The target is a polysaccharide deacetylase from Actinomycetota.

Target sequence: MTWLDPVRAALDAAADPCPVFFRDDDAGWADDRLFALLDVFDRYAVAVDVAVIPAELHPGLVTALRARLTDCVRVHQHGYAHLNHESSGRKHEFGRSRDARAQARDVAAGGARMRDAFDERCDPVFTPPWNRCTADTADVLLVEGFRVLSRDSTAPPVQRPGLTEVPVTVDWFGRQHGQRWTRAELAARIAAAVAAPEPVGLMLHHAVTDEHELAAIEQVVALLARHPAVRRASILELAG

Starting nanobody, numbered sequentially: EVQLVESGGGLVQAGGSLRLSCVASGIDLDDNRMAWYRQPPGNERDWVATIFGDFTQYADSVKGRFTVSRDNAKNTLYLQMNSLEPEDTATYYCWDKDSGIWGQGTLVTVSS

Computed backbone of the complex, before any changes:
């Protein structure tokens, strides 16, 4: 409440509607925490895009998640197995260490698992693990029928006709010098994103969201659900 | 190359304690999603605990008795196991979820 005063002030000052979306990464792990997070979004009728690790799907999760799909709760592909293939540097599942053929195999295998689980209720959105991929990845995504690539705002654009990019702009679990942001620092980051011209995308990770973090997320969701300056949207809606 | 080497397993009586270690090379434990799993005799591997940055999570069966921690200077992951029960008997594995690499395992036997 009071820790969100900077966010409320930025929204009050907004001249135009502020588009906001939430992306929760790594579905396939920590199912109970996933569903606890989804209950918050359902309660407030606020959209959340769930990036699902295809190789982590199992029948129990598929059944439970299918029952939760709504206009507010949407799913899309999160890589394949969430494995890092780089020997050094920034982690990538779809990096320069593997050629386009190897990447295509994983994107397609993941796509098949997503279609088996969710059929046409899976958005044509791709989130690569660690928010990074290559130009080869973008070309593979187009061939495989994806229309939207969602990484973070620090990733250089891949700029492919037919592939729209909708990046997250605030990492809920962001760090500076190895330290998590305080609530005040997080609120300042969200407020800065509200003041910027781009849509506000909050990146969440349910698997590491304990009850304290969930309560704080609920406060943000509640604020955004009520504030008249907010235009809530899914990734696909923002892509147009 | 990524290597994970567990140690600290052994025979202990019920109610006792053990601390397992997992020494990592080829990765920075602070940057990786790390987990402990265990494989009881004749059974599948079961998740025990996860550590990612400052956050930890535990299986219900070990919550309150086991603590996962990390020493970044030694690049070593720990599992402190207290109030051990015979049902905790298993081979314990350190796992780097980001690379998919498992350690060799260390056997823990809890006698009644």
């Amino acid at each position: 409440m009071t820790w969100l005063d900077p966010v409320r002030a930025a929204l009050d000052a907004a001249a135009d509607p502020c588009p906001v979306f939430f992306r929760d990464d790594d579905a396939g792990w920590a199912d109970d925490r996933l569903f606890a997070l989804l209950d918050v979004f359902d309660r407030y009728a606020v959209a959340v895009d769930v990036a699902v690790i295809p190789a982590e799907l199992h029948p129990g999760l598929v059944t439970a998640l299918r029952a939760r799909l709504t206009d507010c709760v949407r799913v899309h592909q999160h890589g394949y197995a969430h494995l890092n293939h780089e020997s050094s540097g920034r982690k990538h599942e779809f990096g320069r260490s593997r050629d386009a053929r190897a990447q295509a195999r994983d994107v397609a295998a993941g796509g098949a698992r997503m279609r088996d689980a969710f059929d046409e209720r899976c958005d044509p959105v791709f989130t690569p693990p660690w928010n990074r991929c290559t130009a080869d990845t973008a070309d593979v995504l187009l061939v495989e029928g994806f229309r939207v690539l969602s990484r973070d705002s620090t990733a250089p654009p891949v700029q492919r006709p037919g592939l729209t990019e909708v990046p997250v702009t605030v990492d809920w679990f962001g760090r500076q010098h190895g330290q998590r942001w305080t609530r005040a620092e997080l609120a300042a980051r969200i407020a800065a994103a509200v003041a910027a011209p781009e849509p506000v995308g909050l990146m969440l990770h349910h698997a590491v969201t304990d009850e304290h973090e969930l309560a704080a997320i609920e406060q943000v969701v509640a604020l955004l659900a009520r504030h008249p300056a907010v235009r809530r949207a899914s990734i696909l809606e923002l892509a147009g | 190359e990524v290597q994970l080497v567990e140690s600290g397993g052994g025979l202990v009586q019920a109610g006792g304690s053990l601390r397992l270690s997992c020494v990592a090379s080829g990765i920075d434990l602070d940057d990786n999603r790390m987990a402990w799993y265990r494989q009881p005799p004749g059974n599948e591997r079961d998740w025990v605990a996860t550590i990612f940055g400052d956050f930890t999570q535990y299986a219900d069966s070990v919550k309150g008795r086991f603590t996962v921690s990390r020493d970044n200077a030694k690049n070593t992951l720990y599992l402190q196991m207290n109030s051990l029960e015979p049902e905790d008997t298993a081979t314990y594995y350190c796992w780097d979820k980001d690379s998919g690499i498992w350690g060799q395992g260390t056997l823990v036997t809890v006698s009644s």

Every structure and binding effect described here is predicted by computation rather than measured.

## Mutant 1: F55N

The starting design is the first reference. F55N replaces a CDR2 phenylalanine that rests against target F173, R180 and V208. The mutant's predicted binding falls short of the reference's. No reliable pose emerges, but a small amide plausibly cannot supply the ring's packing surface.

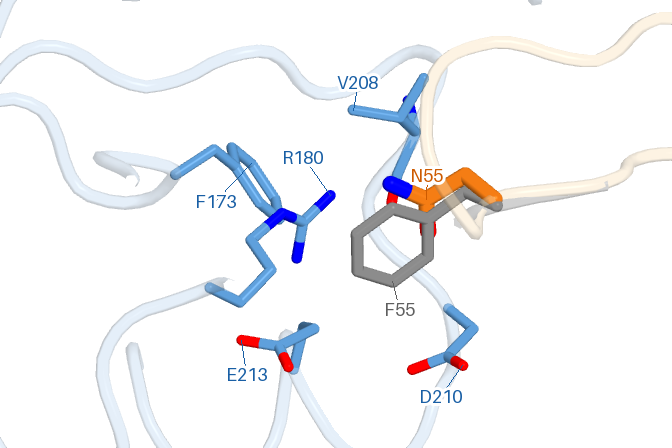
F55N laid onto the reference pose, with the old side chain gray, the new one orange, and target residues, including F173, R180 and V208, blue. In every panel, a dashed line is a polar contact in that particular model; a bond that most other predictions lack is treated as absent in the text.

## Mutant 2: D54T

Binder D54, in CDR2, only grazes target R175 and R180. Status of D54T: predicted affinity about level with the reference. T54 hydrogen-bonds to target R33. Elsewhere, binder R33 meets target H82 and hydrogen-bonds to its backbone, while binder F52 reaches target A207. The added contacts bring no evident gain, and D54 stays.

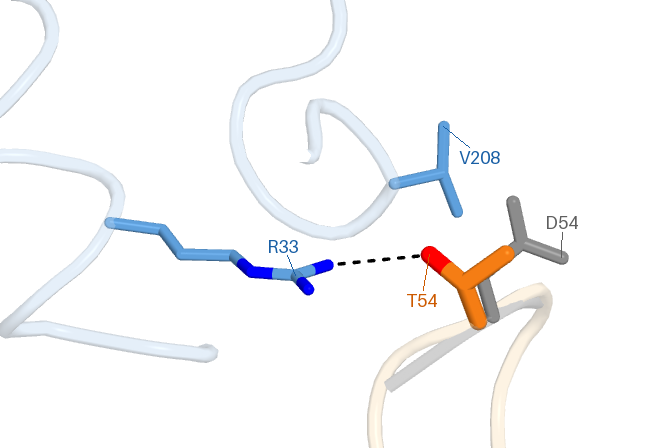
D54T near target R33 and V208, with the old binder laid onto the new pose.

## Mutant 3: R33L and F55L

Leucines replace binder R33, which in CDR1 forms a salt bridge with target D26 and lies against target W29, and binder F55, which touches target F173, R180 and V208. If the binder takes on both, its engagement will likely be severely impaired. The mutant cannot be placed with confidence, and neither replacement can be singled out.

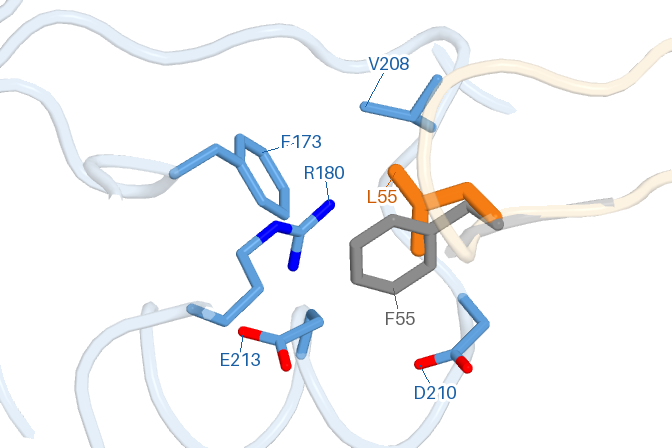
F55L on the reference pose, near target F173, R180 and V208.

## Mutant 4: D98I

Binder D98, in CDR3, makes three target contacts: a backbone-to-backbone hydrogen bond with N84, a salt bridge with K91 and packing against W130. Judged against the reference, the D98I mutant's predicted hold is far looser. Its pose is uncertain. Isoleucine gives up the charge, and its branched shape may offer little in return.

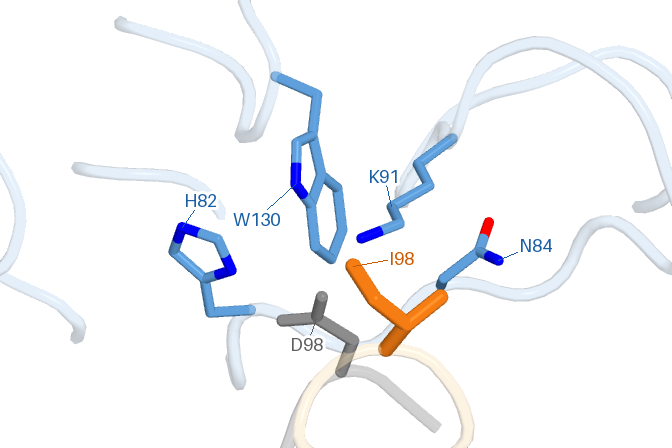
D98I on the reference pose, among target H82, N84, K91 and W130.

## Mutant 5: D31Q and F55K

D31Q alters a CDR1 residue whose backbone hydrogen-bonds to target K91, and F55K replaces the ring beside target F173, R180 and V208. The mutant greatly underperforms the reference in computed binding. There is no dependable pose. Lysine near target R180 could be repelled, but its effect cannot be separated from that of D31Q.

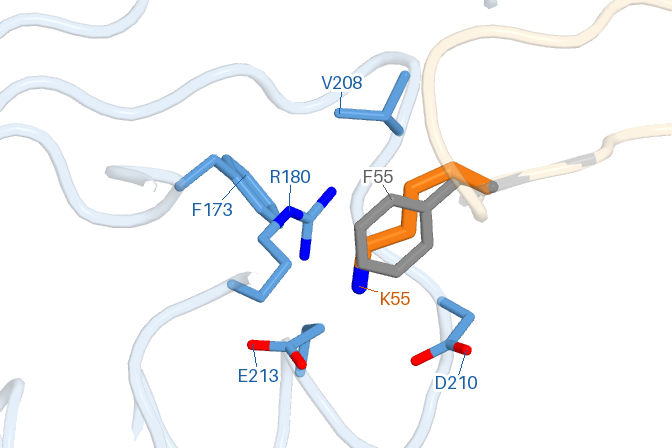
F55K on the reference pose, near target F173, R180 and V208.

## Mutant 6: D98N

D98N puts an amide in place of the binder acid that contacts target N84, K91 and W130. Status: predicted affinity sharply diminished versus the reference. No clear binding mode appears. Since the shape hardly changes, uncompensated loss of the charge pairing with K91 is a likely cause.

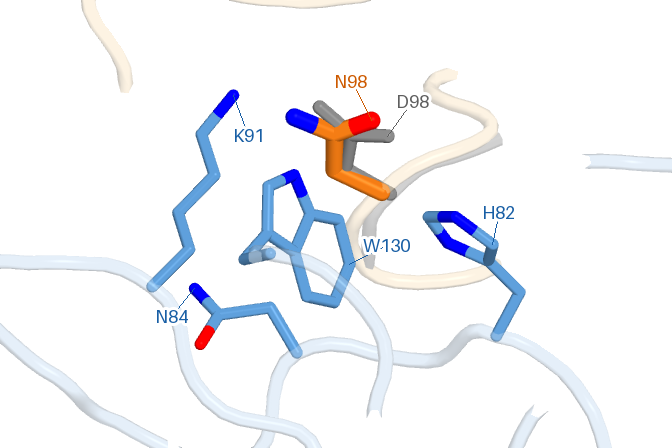
D98N on the reference pose, among target H82, N84, K91 and W130.

## Mutant 7: G100Y

Binder G100, in CDR3, brushes target L83. With G100Y, engagement is expected to be weaker than the reference's. No trustworthy contacts are available to explain this; the loop may need glycine's flexibility or small size.

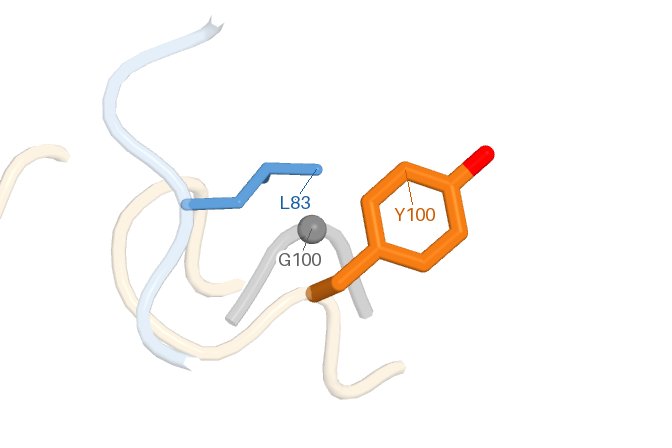
G100Y beside target L83.

## Mutant 8: F55Y

F55Y adds a hydroxyl to the binder ring lying against target F173, R180 and V208. Judged against the reference, the modelled hold is firmer. Y55 occupies a different patch, contacting target A30 and R33 and hydrogen-bonding to target D32. Binder F52 gains target W29 and A207, and binder D54 forms a salt bridge with target R33. The hydroxyl probably favors this arrangement by adding a polar anchor to a ring that still packs. This mutant becomes the reference.

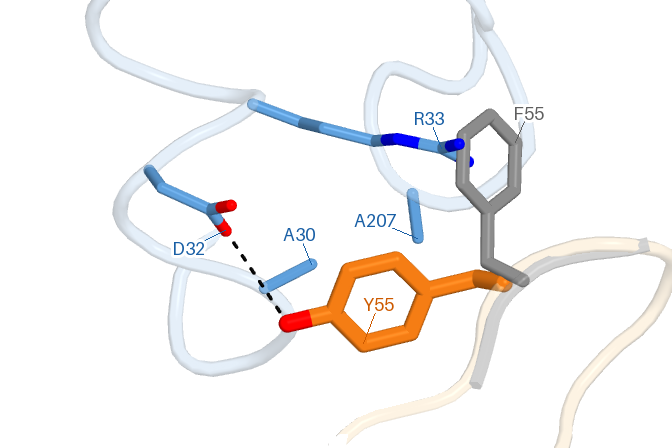
F55Y near target A30, D32, R33 and A207, with the old binder laid onto the new pose.

## Mutant 9: D54E

D54E lengthens the binder acid that pairs with target R33 and sits near the like-charged target D210. The mutant's predicted binding trails the reference's. E54 loses the salt bridge yet remains close to D210, suggesting that the extra methylene sacrifices the attraction without relieving the repulsion.

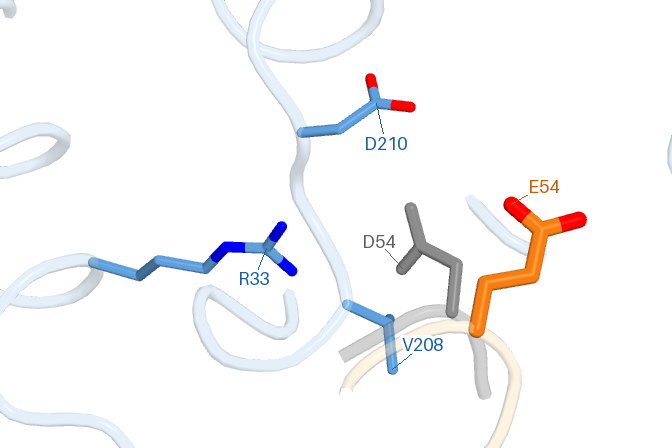
D54E near target R33, V208 and D210.

## Mutant 10: R33S

In the current reference, binder R33 leans on target W29 and forms a salt bridge with target E56. Status of R33S: computed affinity greatly reduced. The pose is unresolved, but serine has no charge to pair with E56 and is probably too short to cover W29.

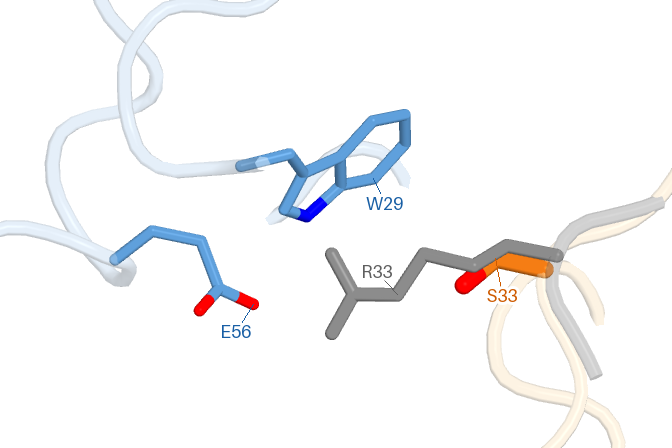
Binder R33S near target W29 and E56.

## Mutant 11: Y55W and D98Q

Binder Y55 contacts target A30, D32 and R33, while binder D98 contacts target N84, K91 and W130. If the binder takes on Y55W and D98Q, its engagement is predicted to be much poorer than the reference's. No convincing pose results. Losing the hydroxyl, losing the charge or adding bulk could each contribute.

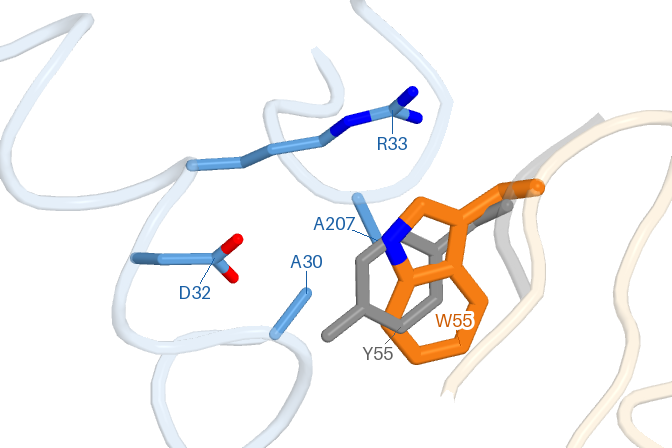
Y55W on the reference pose, near target A30, D32, R33 and A207.

## Mutant 12: G53Y and S99N

G53Y replaces a CDR2 glycine that just reaches target V208, and S99N a CDR3 serine in faint contact with target N84. Compared with the reference, the predicted hold is tighter. Y53 settles against V208, and N99 hydrogen-bonds to N84. Each longer side chain seems to close a gap, although their separate contributions are unknown. Both join Y55 in the new reference.

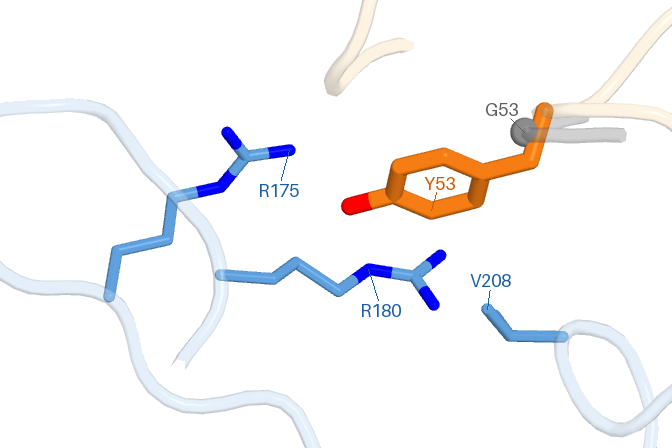
G53Y near target R175, R180 and V208.

## Mutant 13: R33W and D98N

R33W replaces the binder arginine resting on target W29, and D98N the aspartate touching target N84, K91 and W130. The mutant underperforms the reference in predicted binding. W33 still covers W29, and N98 keeps the N84 backbone bond and W130 contact, but the K91 salt bridge is gone. That loss is a plausible cause, consistent with D98N alone, though R33W may also matter.

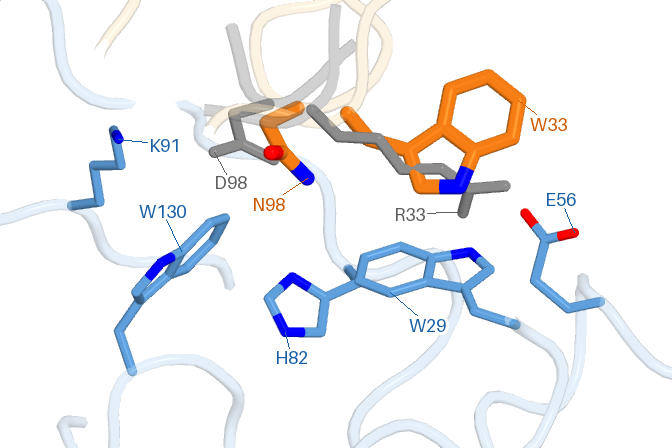
Binder R33W and D98N with target W29, E56, H82, K91 and W130.

## Mutant 14: D98F

D98F puts an aromatic ring where the binder's aspartate pairs with target K91 and contacts target N84 and W130. Status: predicted affinity improved over the reference. F98 lies against both target H82 and W130 and keeps the backbone bond to N84. A flat ring against these aromatic neighbors apparently repays the lost salt bridge, as isoleucine and asparagine do not.

Elsewhere, binder R33 regains its salt bridge with target E56, binder Y55 reaches target W29, and binder K97 hydrogen-bonds to the backbone of target A81. Binder N32 loses its hydrogen bond to target K91, and binder F52 leaves target A207. D98F is kept.

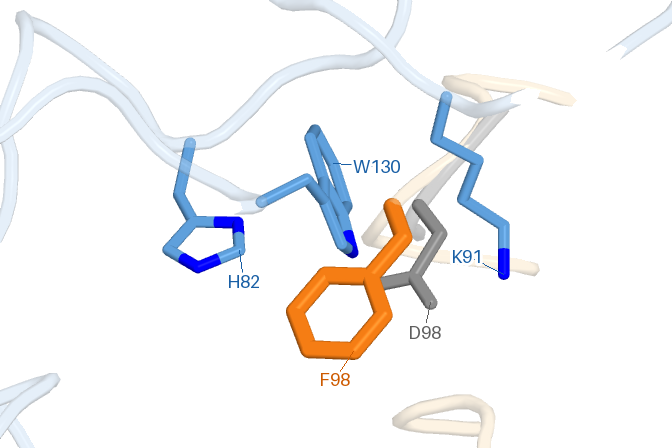
D98F among target H82, K91 and W130.

## What the predictions favor

The best design carries G53Y, F55Y, D98F and S99N. It has a confidently modelled interface and is predicted to bind far better than the start.

Final sequence: EVQLVESGGGLVQAGGSLRLSCVASGIDLDDNRMAWYRQPPGNERDWVATIFYDYTQYADSVKGRFTVSRDNAKNTLYLQMNSLEPEDTATYYCWDKFNGIWGQGTLVTVSS

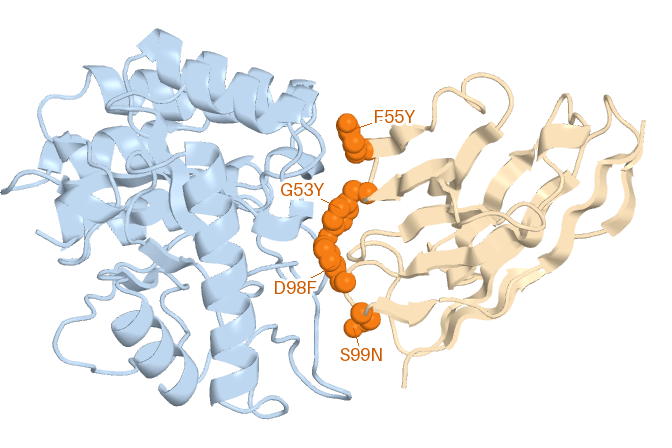
The final complex, with the target pale blue, the binder pale orange and the side chains changed from the start as orange spheres.

In CDR2, the predictions favor an aromatic cluster: F52 against target W29 and V208, Y53 against target V208, and tyrosine at 55, whose ring covers target W29, A30 and R33 while it hydrogen-bonds to target D32. At binder position 54, aspartate pairs with target R33 where glutamate does not.

In CDR3, they favor phenylalanine at 98 against target H82 and W130, with its backbone and binder N99 both hydrogen-bonding to target N84. Y53 and N99 are supported only as a pair. Binder R33 and the unvaried K97 offer long, positive side chains to target E56, and the arginine also covers target W29.

The predictions argue against serine at binder position 33, asparagine at 55, tyrosine's bulk at 100, and giving up the charge at 98 without gaining aromatic packing in exchange.